Q: A tryptophan, the first of three in a row, sits in a helix at the site of interest on a DUF3310 domain-containing protein from Actinomycetota. The binder is a nanobody, numbered sequentially along its chain.

Target: MCQVMGIDMTENEITLTRDAGCPEHYRGDGFITCSRAMKSALAMWPAAMVLCSTMSIWWWCCAFKYMWRCMVKGKTLEYIDKAIDCLYRLRKEIKPCVKSQMKADRIIVGKSVEDR

Starting binder: QVQLQESGGGLVQAGGSLRLSCAASGSDSFFPLMGWYRQAPGKQRELLASILSNGNTAYADSVKDRFTISRDNAKNTVYLQINSLKPEDTAVYYCNSFAFYDPDNPGQYWGQGTQVTVSS

In silico complex, binder last:
Amino acid sequence: MCQVMGIDMTENEITLTRDAGCPEHYRGDGFITCSRAMKSALAMWPAAMVLCSTMSIWWWCCAFKYMWRCMVKGKTLEYIDKAIDCLYRLRKEIKPCVKSQMKADRIIVGKSVEDR
Amino acid sequence: QVQLQESGGGLVQAGGSLRLSCAASGSDSFFPLMGWYRQAPGKQRELLASILSNGNTAYADSVKDRFTISRDNAKNTVYLQINSLKPEDTAVYYCNSFAFYDPDNPGQYWGQGTQVTVSS
């Protein structure tokens, strides 16, 4: 199991430590592992979207995981297909949330371009 | 395998407060999202609050003024402070998390729940 926390806290500095125990297909360069990259990406995730669909976090993470590993240790097409399935499910979860936000933006901003 | 264990429920007078805890154990799994739900008898389970691993939070409108979610990443524990309790807050409160474990065993995990009973 990949360790998520690899930060070494010393006097006003944060240093990433090597995660040698992380499985090869998630290890990356040993410092930016799949889990650490995923944590960074999720830092940008809007709270409103989380409340709208908590399952979207899951499908996004699964797609990210499959894309991260698909070129490592074989089974490339199998993992690409799994990632596509996860992205499809993510889109279904997010679509109502994006539509609701777009309608709110059109009202708040006033004049807006109709979605293509 | 991830296991979630809630605690901190109980019987409390209206206007009172409780602090619920949920500890995640079983592995060094990544928990990108943890949250609290509740279910009153005869009703559907409702999302109350969520917290991301970076500390960002989201609240249902019905509780945003009275409930506060927080987490301690070092302990993989999430908390729900519930204040100004009303009889309609009586429910079983559930912890929920997603765990980043095995591609063939993705999981949304639920605790067994902790009862909160608010008397008038």

What is the evidence for binding?

A: Every structure and outcome here is computed, and none is measured. The starting binder has no reliably predicted pose.

Q: Is P32->L/A58->L, in the binder's CDR1 and CDR2, an improvement on the start?

A: No, it is a predicted step backward. Both side chains grow, but neither binder docks convincingly, so contacts cannot explain it.

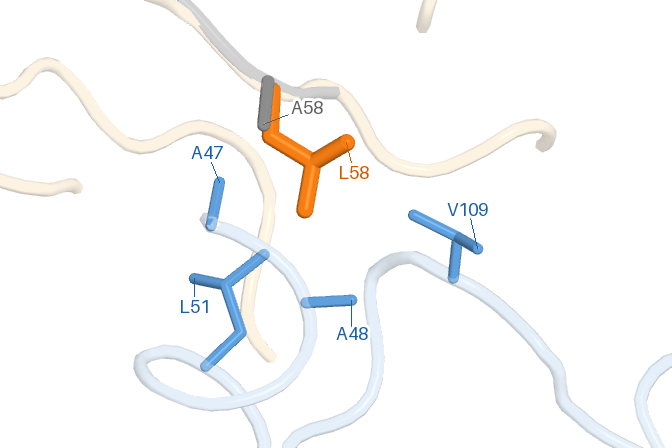
A58->L near target A47, A48 and L51, with the old side chain gray, the new one orange and target residues blue. Throughout, dashed lines are the polar contacts of just the one model drawn; some don't hold up in repeat predictions, and the text doesn't count them.

Q: Does N54->E/Y59->S, in CDR2, make a better binder?

A: No, a poorer one in the prediction. It adds a charge and removes a ring, and the pose stays uncertain.

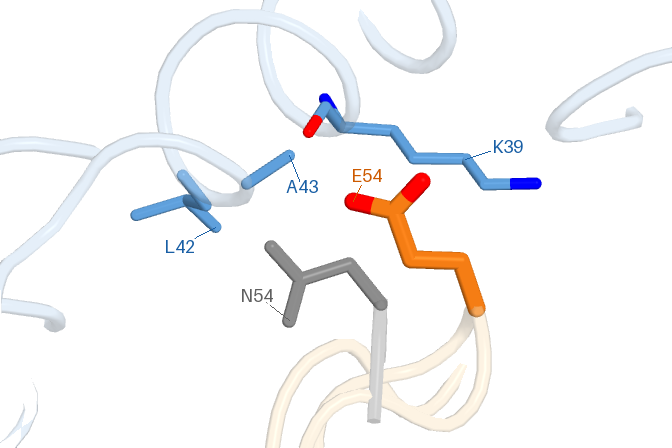
N54->E near target K39, L42 and A43.

Q: Is P32->W/A58->F an upgrade or a downgrade?

A: A computed downgrade. Like leucines, aromatic rings at these two positions leave the binder without a dependable pose.

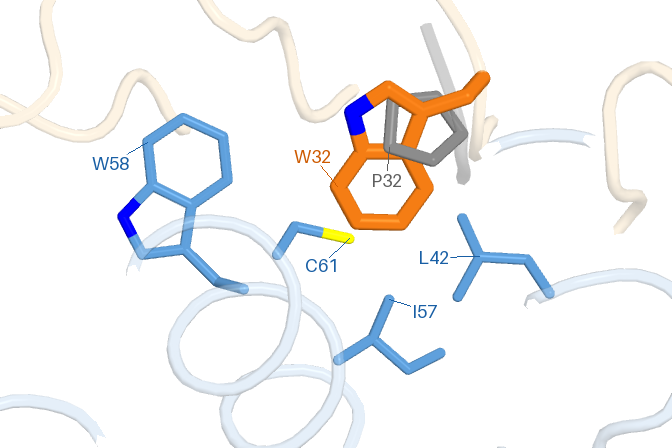
P32->W near target L42, I57, W58 and C61.

Q: Tighter or looser binding after N56->T/D102->I, in CDR2 and CDR3?

A: Neither, really, as modelled. Trading an amide and an acid for branched side chains leaves the docking unresolved.

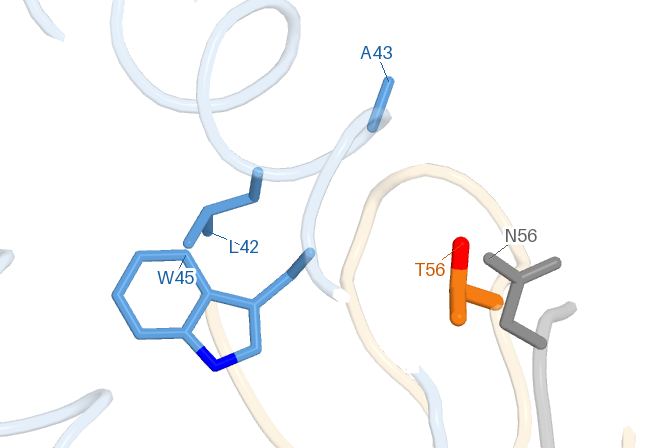
N56->T near target L42, A43 and W45.

Q: Does F30->M/G107->Q, in CDR1 and CDR3, improve on the start?

A: No, it is predicted to lose ground. A ring and a flexible glycine go, but there is no trustworthy interface to interpret.

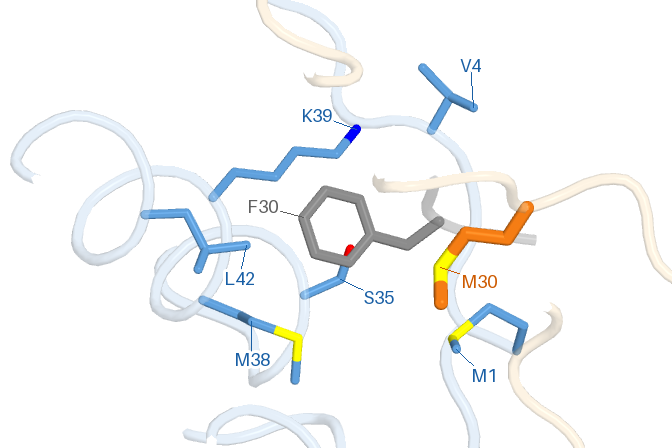
F30->M near target V4, M38, K39 and L42.

Q: Is the S27->N/N56->E version, changed in CDR1 and CDR2, the better binder?

A: No, it is expected to be poorer. These polar replacements also settle no pose, so the start remains the best design so far.

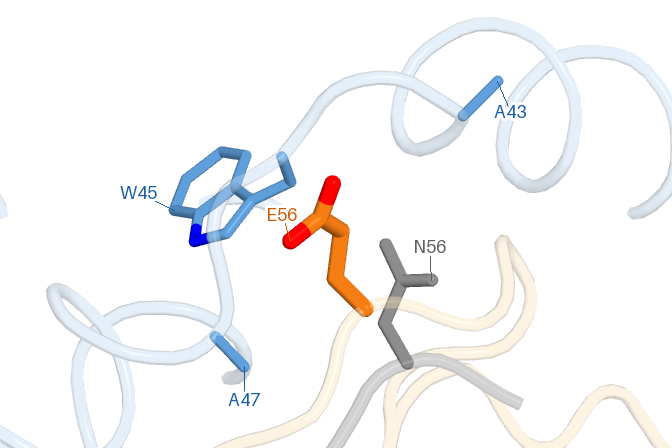
N56->E near target A43, W45 and A47.

Q: Upgrade or downgrade for N105->H/P106->M, in CDR3?

A: A large predicted upgrade, and both replacements are kept. A credible pose appears, with binder M106 lying against target W58, C61, C62 and K65, while binder H105 has no lasting contact. Methionine's flexible, nonpolar chain plausibly suits that helical surface, though the histidine or the loss of proline could also help by reshaping the loop.

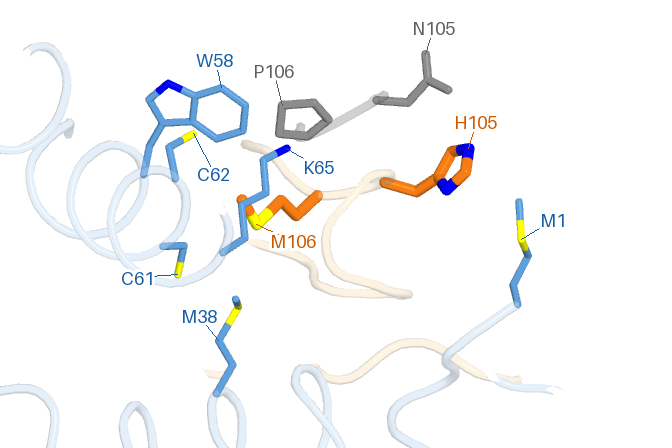
N105->H/P106->M near target W58, C61, C62 and K65.

Q: Tighter or looser after Y59->L/P103->L, in CDR2 and CDR3?

A: Looser than the best design so far, by prediction. Binder position 59 only grazes target L51 either way. Binder P103 rests on target Y26, C34 and K65, with a backbone hydrogen bond to K65. Leucine keeps that bond but shifts its packing from K65 to target S35 and M38. Binder D104 loses its salt bridge to K65, and binder Q108 its hydrogen bond to the target T54 backbone, suggesting a disturbed loop.

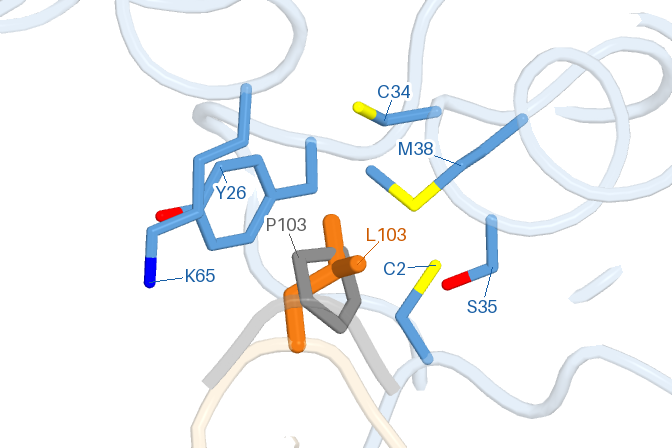
P103->L near target Y26, C34, S35, M38 and K65.

Q: Is D28->Q/D102->E, in CDR1 and CDR3, an improvement?

A: No, a large step backward in the model. Binder D28 brushes target V4 and M5, and binder D102 brushes target M1, C2 and S35; the longer replacements hold no contact. The pose moves, gaining contacts with target T54 and A43, but binder L47 and S50 leave target V50, and binder L52 leaves target W45. Such light original contacts hardly explain so large an effect.

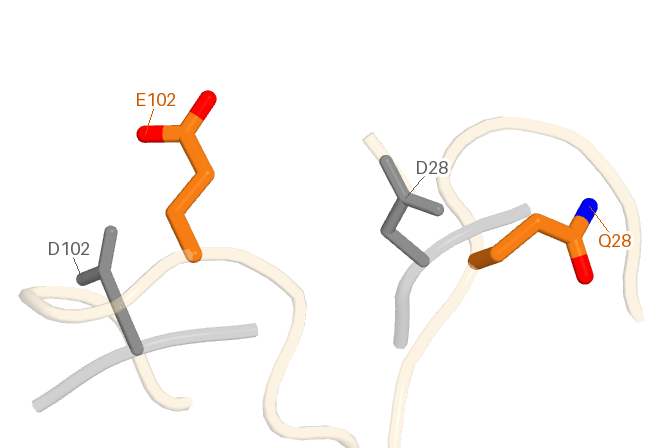
D28->Q/D102->E, with no target residue close enough to be drawn.

Q: Does F30->Y/Q108->S, in CDR1 and CDR3, give a better binder?

A: Yes, it is the better binder as computed, and becomes the best design so far. Binder F30 lies against target K39, and tyrosine keeps that contact while also reaching target V4. Binder S108 gives up glutamine's hydrogen bond to the target T54 backbone. The wider reach of the ring may outweigh that loss, although neither replacement is tested alone.

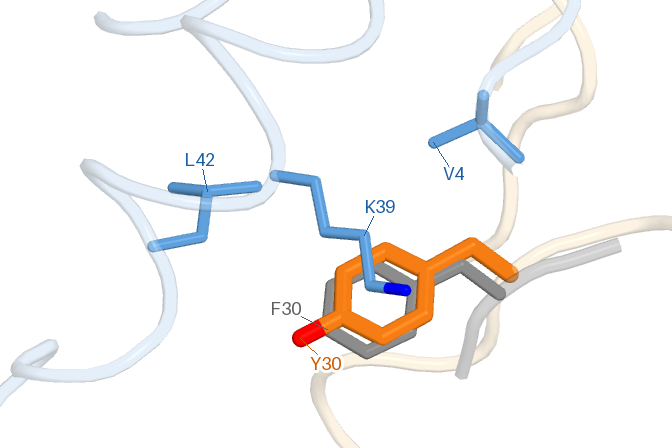
F30->Y near target V4, K39 and L42.

Q: Is Y30->F/P103->D an upgrade or a downgrade?

A: A steep predicted downgrade. The pose becomes unreliable, so the contacts of binder Y30 and P103 can no longer be traced. Since F30 supports a pose in an earlier design, suspicion falls on aspartate, which replaces a rigid nonpolar ring with a charge next to the binder's acidic D102 and D104.

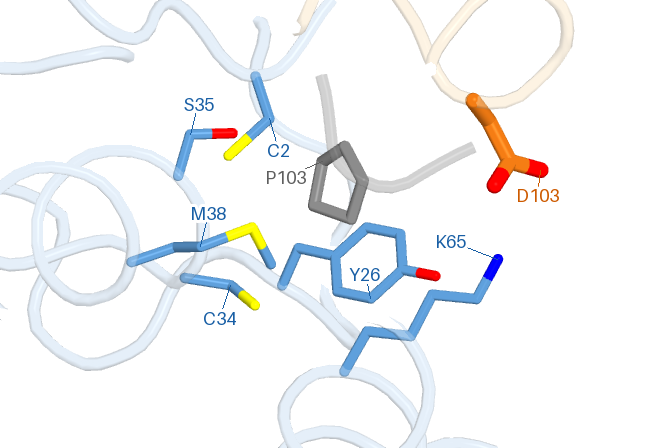
P103->D near target Y26, C34 and K65.

Q: Tighter or looser after T57->H/P103->Y, in CDR2 and CDR3?

A: Much looser, the prediction says. Binder H57 skims target A47, as threonine does, and also V50. Binder Y103 abandons proline's site for target G21, C22 and P23, and the pose shifts. Binder D104 gains a backbone hydrogen bond to target K65 but loses its bond to target Y26, while binder L47 and A58 come off target V50 and A47. Tyrosine may not fit where proline sits.

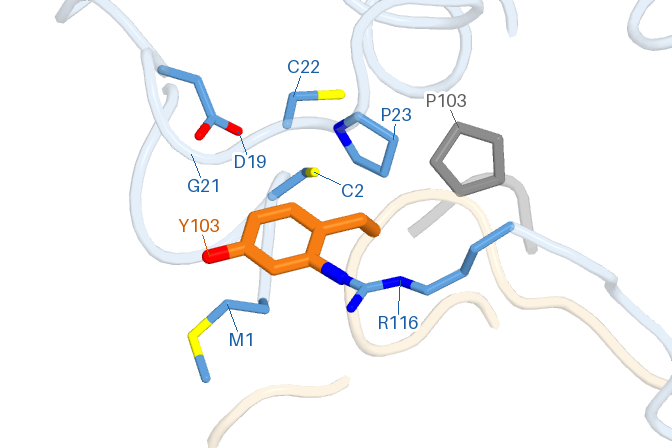
P103->Y near target G21, C22 and P23.

Q: Is P32->V/S108->F, in CDR1 and CDR3, an improvement?

A: Yes, a predicted improvement, and both are carried forward. Binder V32 keeps proline's contact with target L42 and adds I57. Binder F108 settles against target M55 and I57, where serine holds nothing. Both plausibly help cover this greasy patch. The earlier leucine and tryptophan at binder position 32 are larger, but come with other replacements in a binder with no settled pose, so they set no firm size limit.

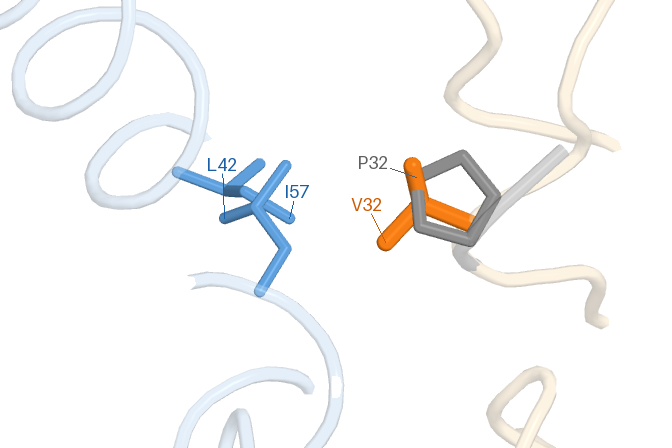
P32->V near target L42 and I57.

Q: Is the Y30->G/F98->K version, changed in CDR1 and CDR3, a better binder?

A: No, it is modelled as far poorer. Binder G30 loses target K39 and scarcely reaches V4. Binder F98 nestles against target I57, W58 and C61, whereas lysine turns to target T54 and M55. Binder F100 also loses target S35 and M38. Despite some new contacts elsewhere, removing two rings probably costs too much nonpolar packing.

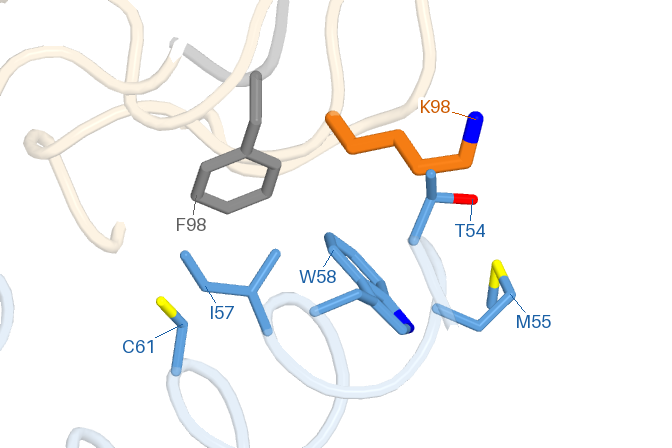
F98->K near target T54, M55, I57, W58 and C61.

Q: Upgrade or downgrade for D28->H/S50->E, in CDR1 and CDR2?

A: Neither; the prediction is a sideways move, and the pair is not kept. Binder position 28 still grazes target V4 and M5, and binder position 50 still meets target V50. Unchanged contacts suggest some tolerance at both.

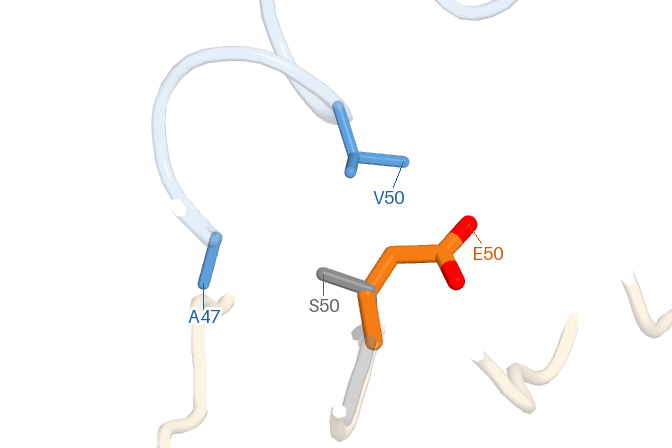
S50->E near target A47 and V50.

Q: Tighter or looser after N56->R/P103->F, in CDR2 and CDR3?

A: Looser, as computed. Binder R56 adds a glancing contact with target M44 to asparagine's with A47. Binder F103 keeps proline's packing partners and adds target S35 and M38, but loses the backbone hydrogen bond to target K65. Binder D104 loses both target Y26 and its K65 salt bridge. Extra packing apparently fails to repay those polar bonds.

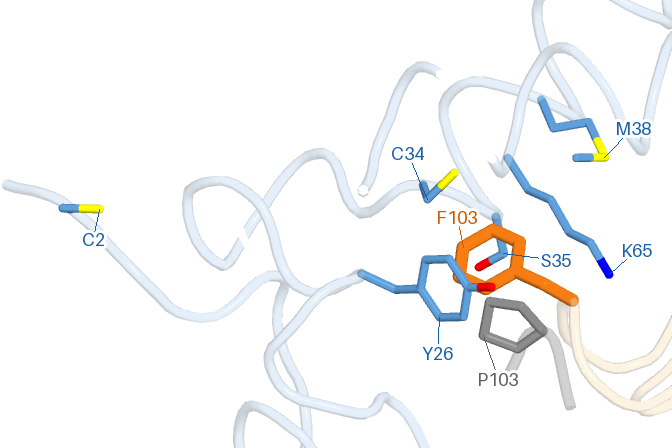
P103->F near target Y26, C34, S35, M38 and K65.

Q: Which design is best overall?

A: The one carrying F30->Y/P32->V/N105->H/P106->M/Q108->F. It is predicted to bind far better than the start, with a confidently modelled interface.

Final binder: QVQLQESGGGLVQAGGSLRLSCAASGSDSYFVLMGWYRQAPGKQRELLASILSNGNTAYADSVKDRFTISRDNAKNTVYLQINSLKPEDTAVYYCNSFAFYDPDHMGFYWGQGTQVTVSS

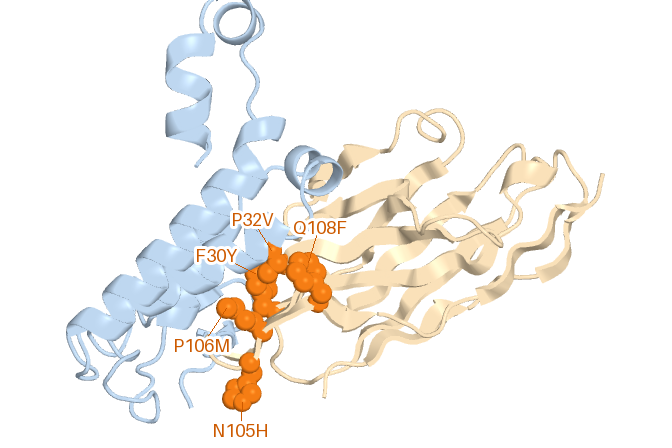
The final complex, with the target pale blue, the binder pale orange and side chains that differ from the start as orange spheres.

Q: What does this target want from a binder?

A: The predictions favor nonpolar cover for the helical face around target W58: methionine at binder position 106, phenylalanine at 98 and 108, and valine at 32. Aromatic binder residues Y30 and F100 lie against target V4 and K39, while binder L33, L47, L52 and A58 cover the patch formed by target W45, A47, V50 and L51.

Polar bonds complete the modelled interface. Binder D104 forms salt bridges with target K65 and R69 and a hydrogen bond with Y26. Binder Y101 bonds to target Q3 and the V4 backbone, and binder N54 to the target A43 backbone.

The predictions also favor keeping binder P103, probably because its compact ring holds D104 in place; every design replacing it fares worse. They argue against stripping the rings from binder positions 30 and 98 together, or lengthening D28 and D102 together. All these replacements come in pairs, so each position's individual role remains an inference.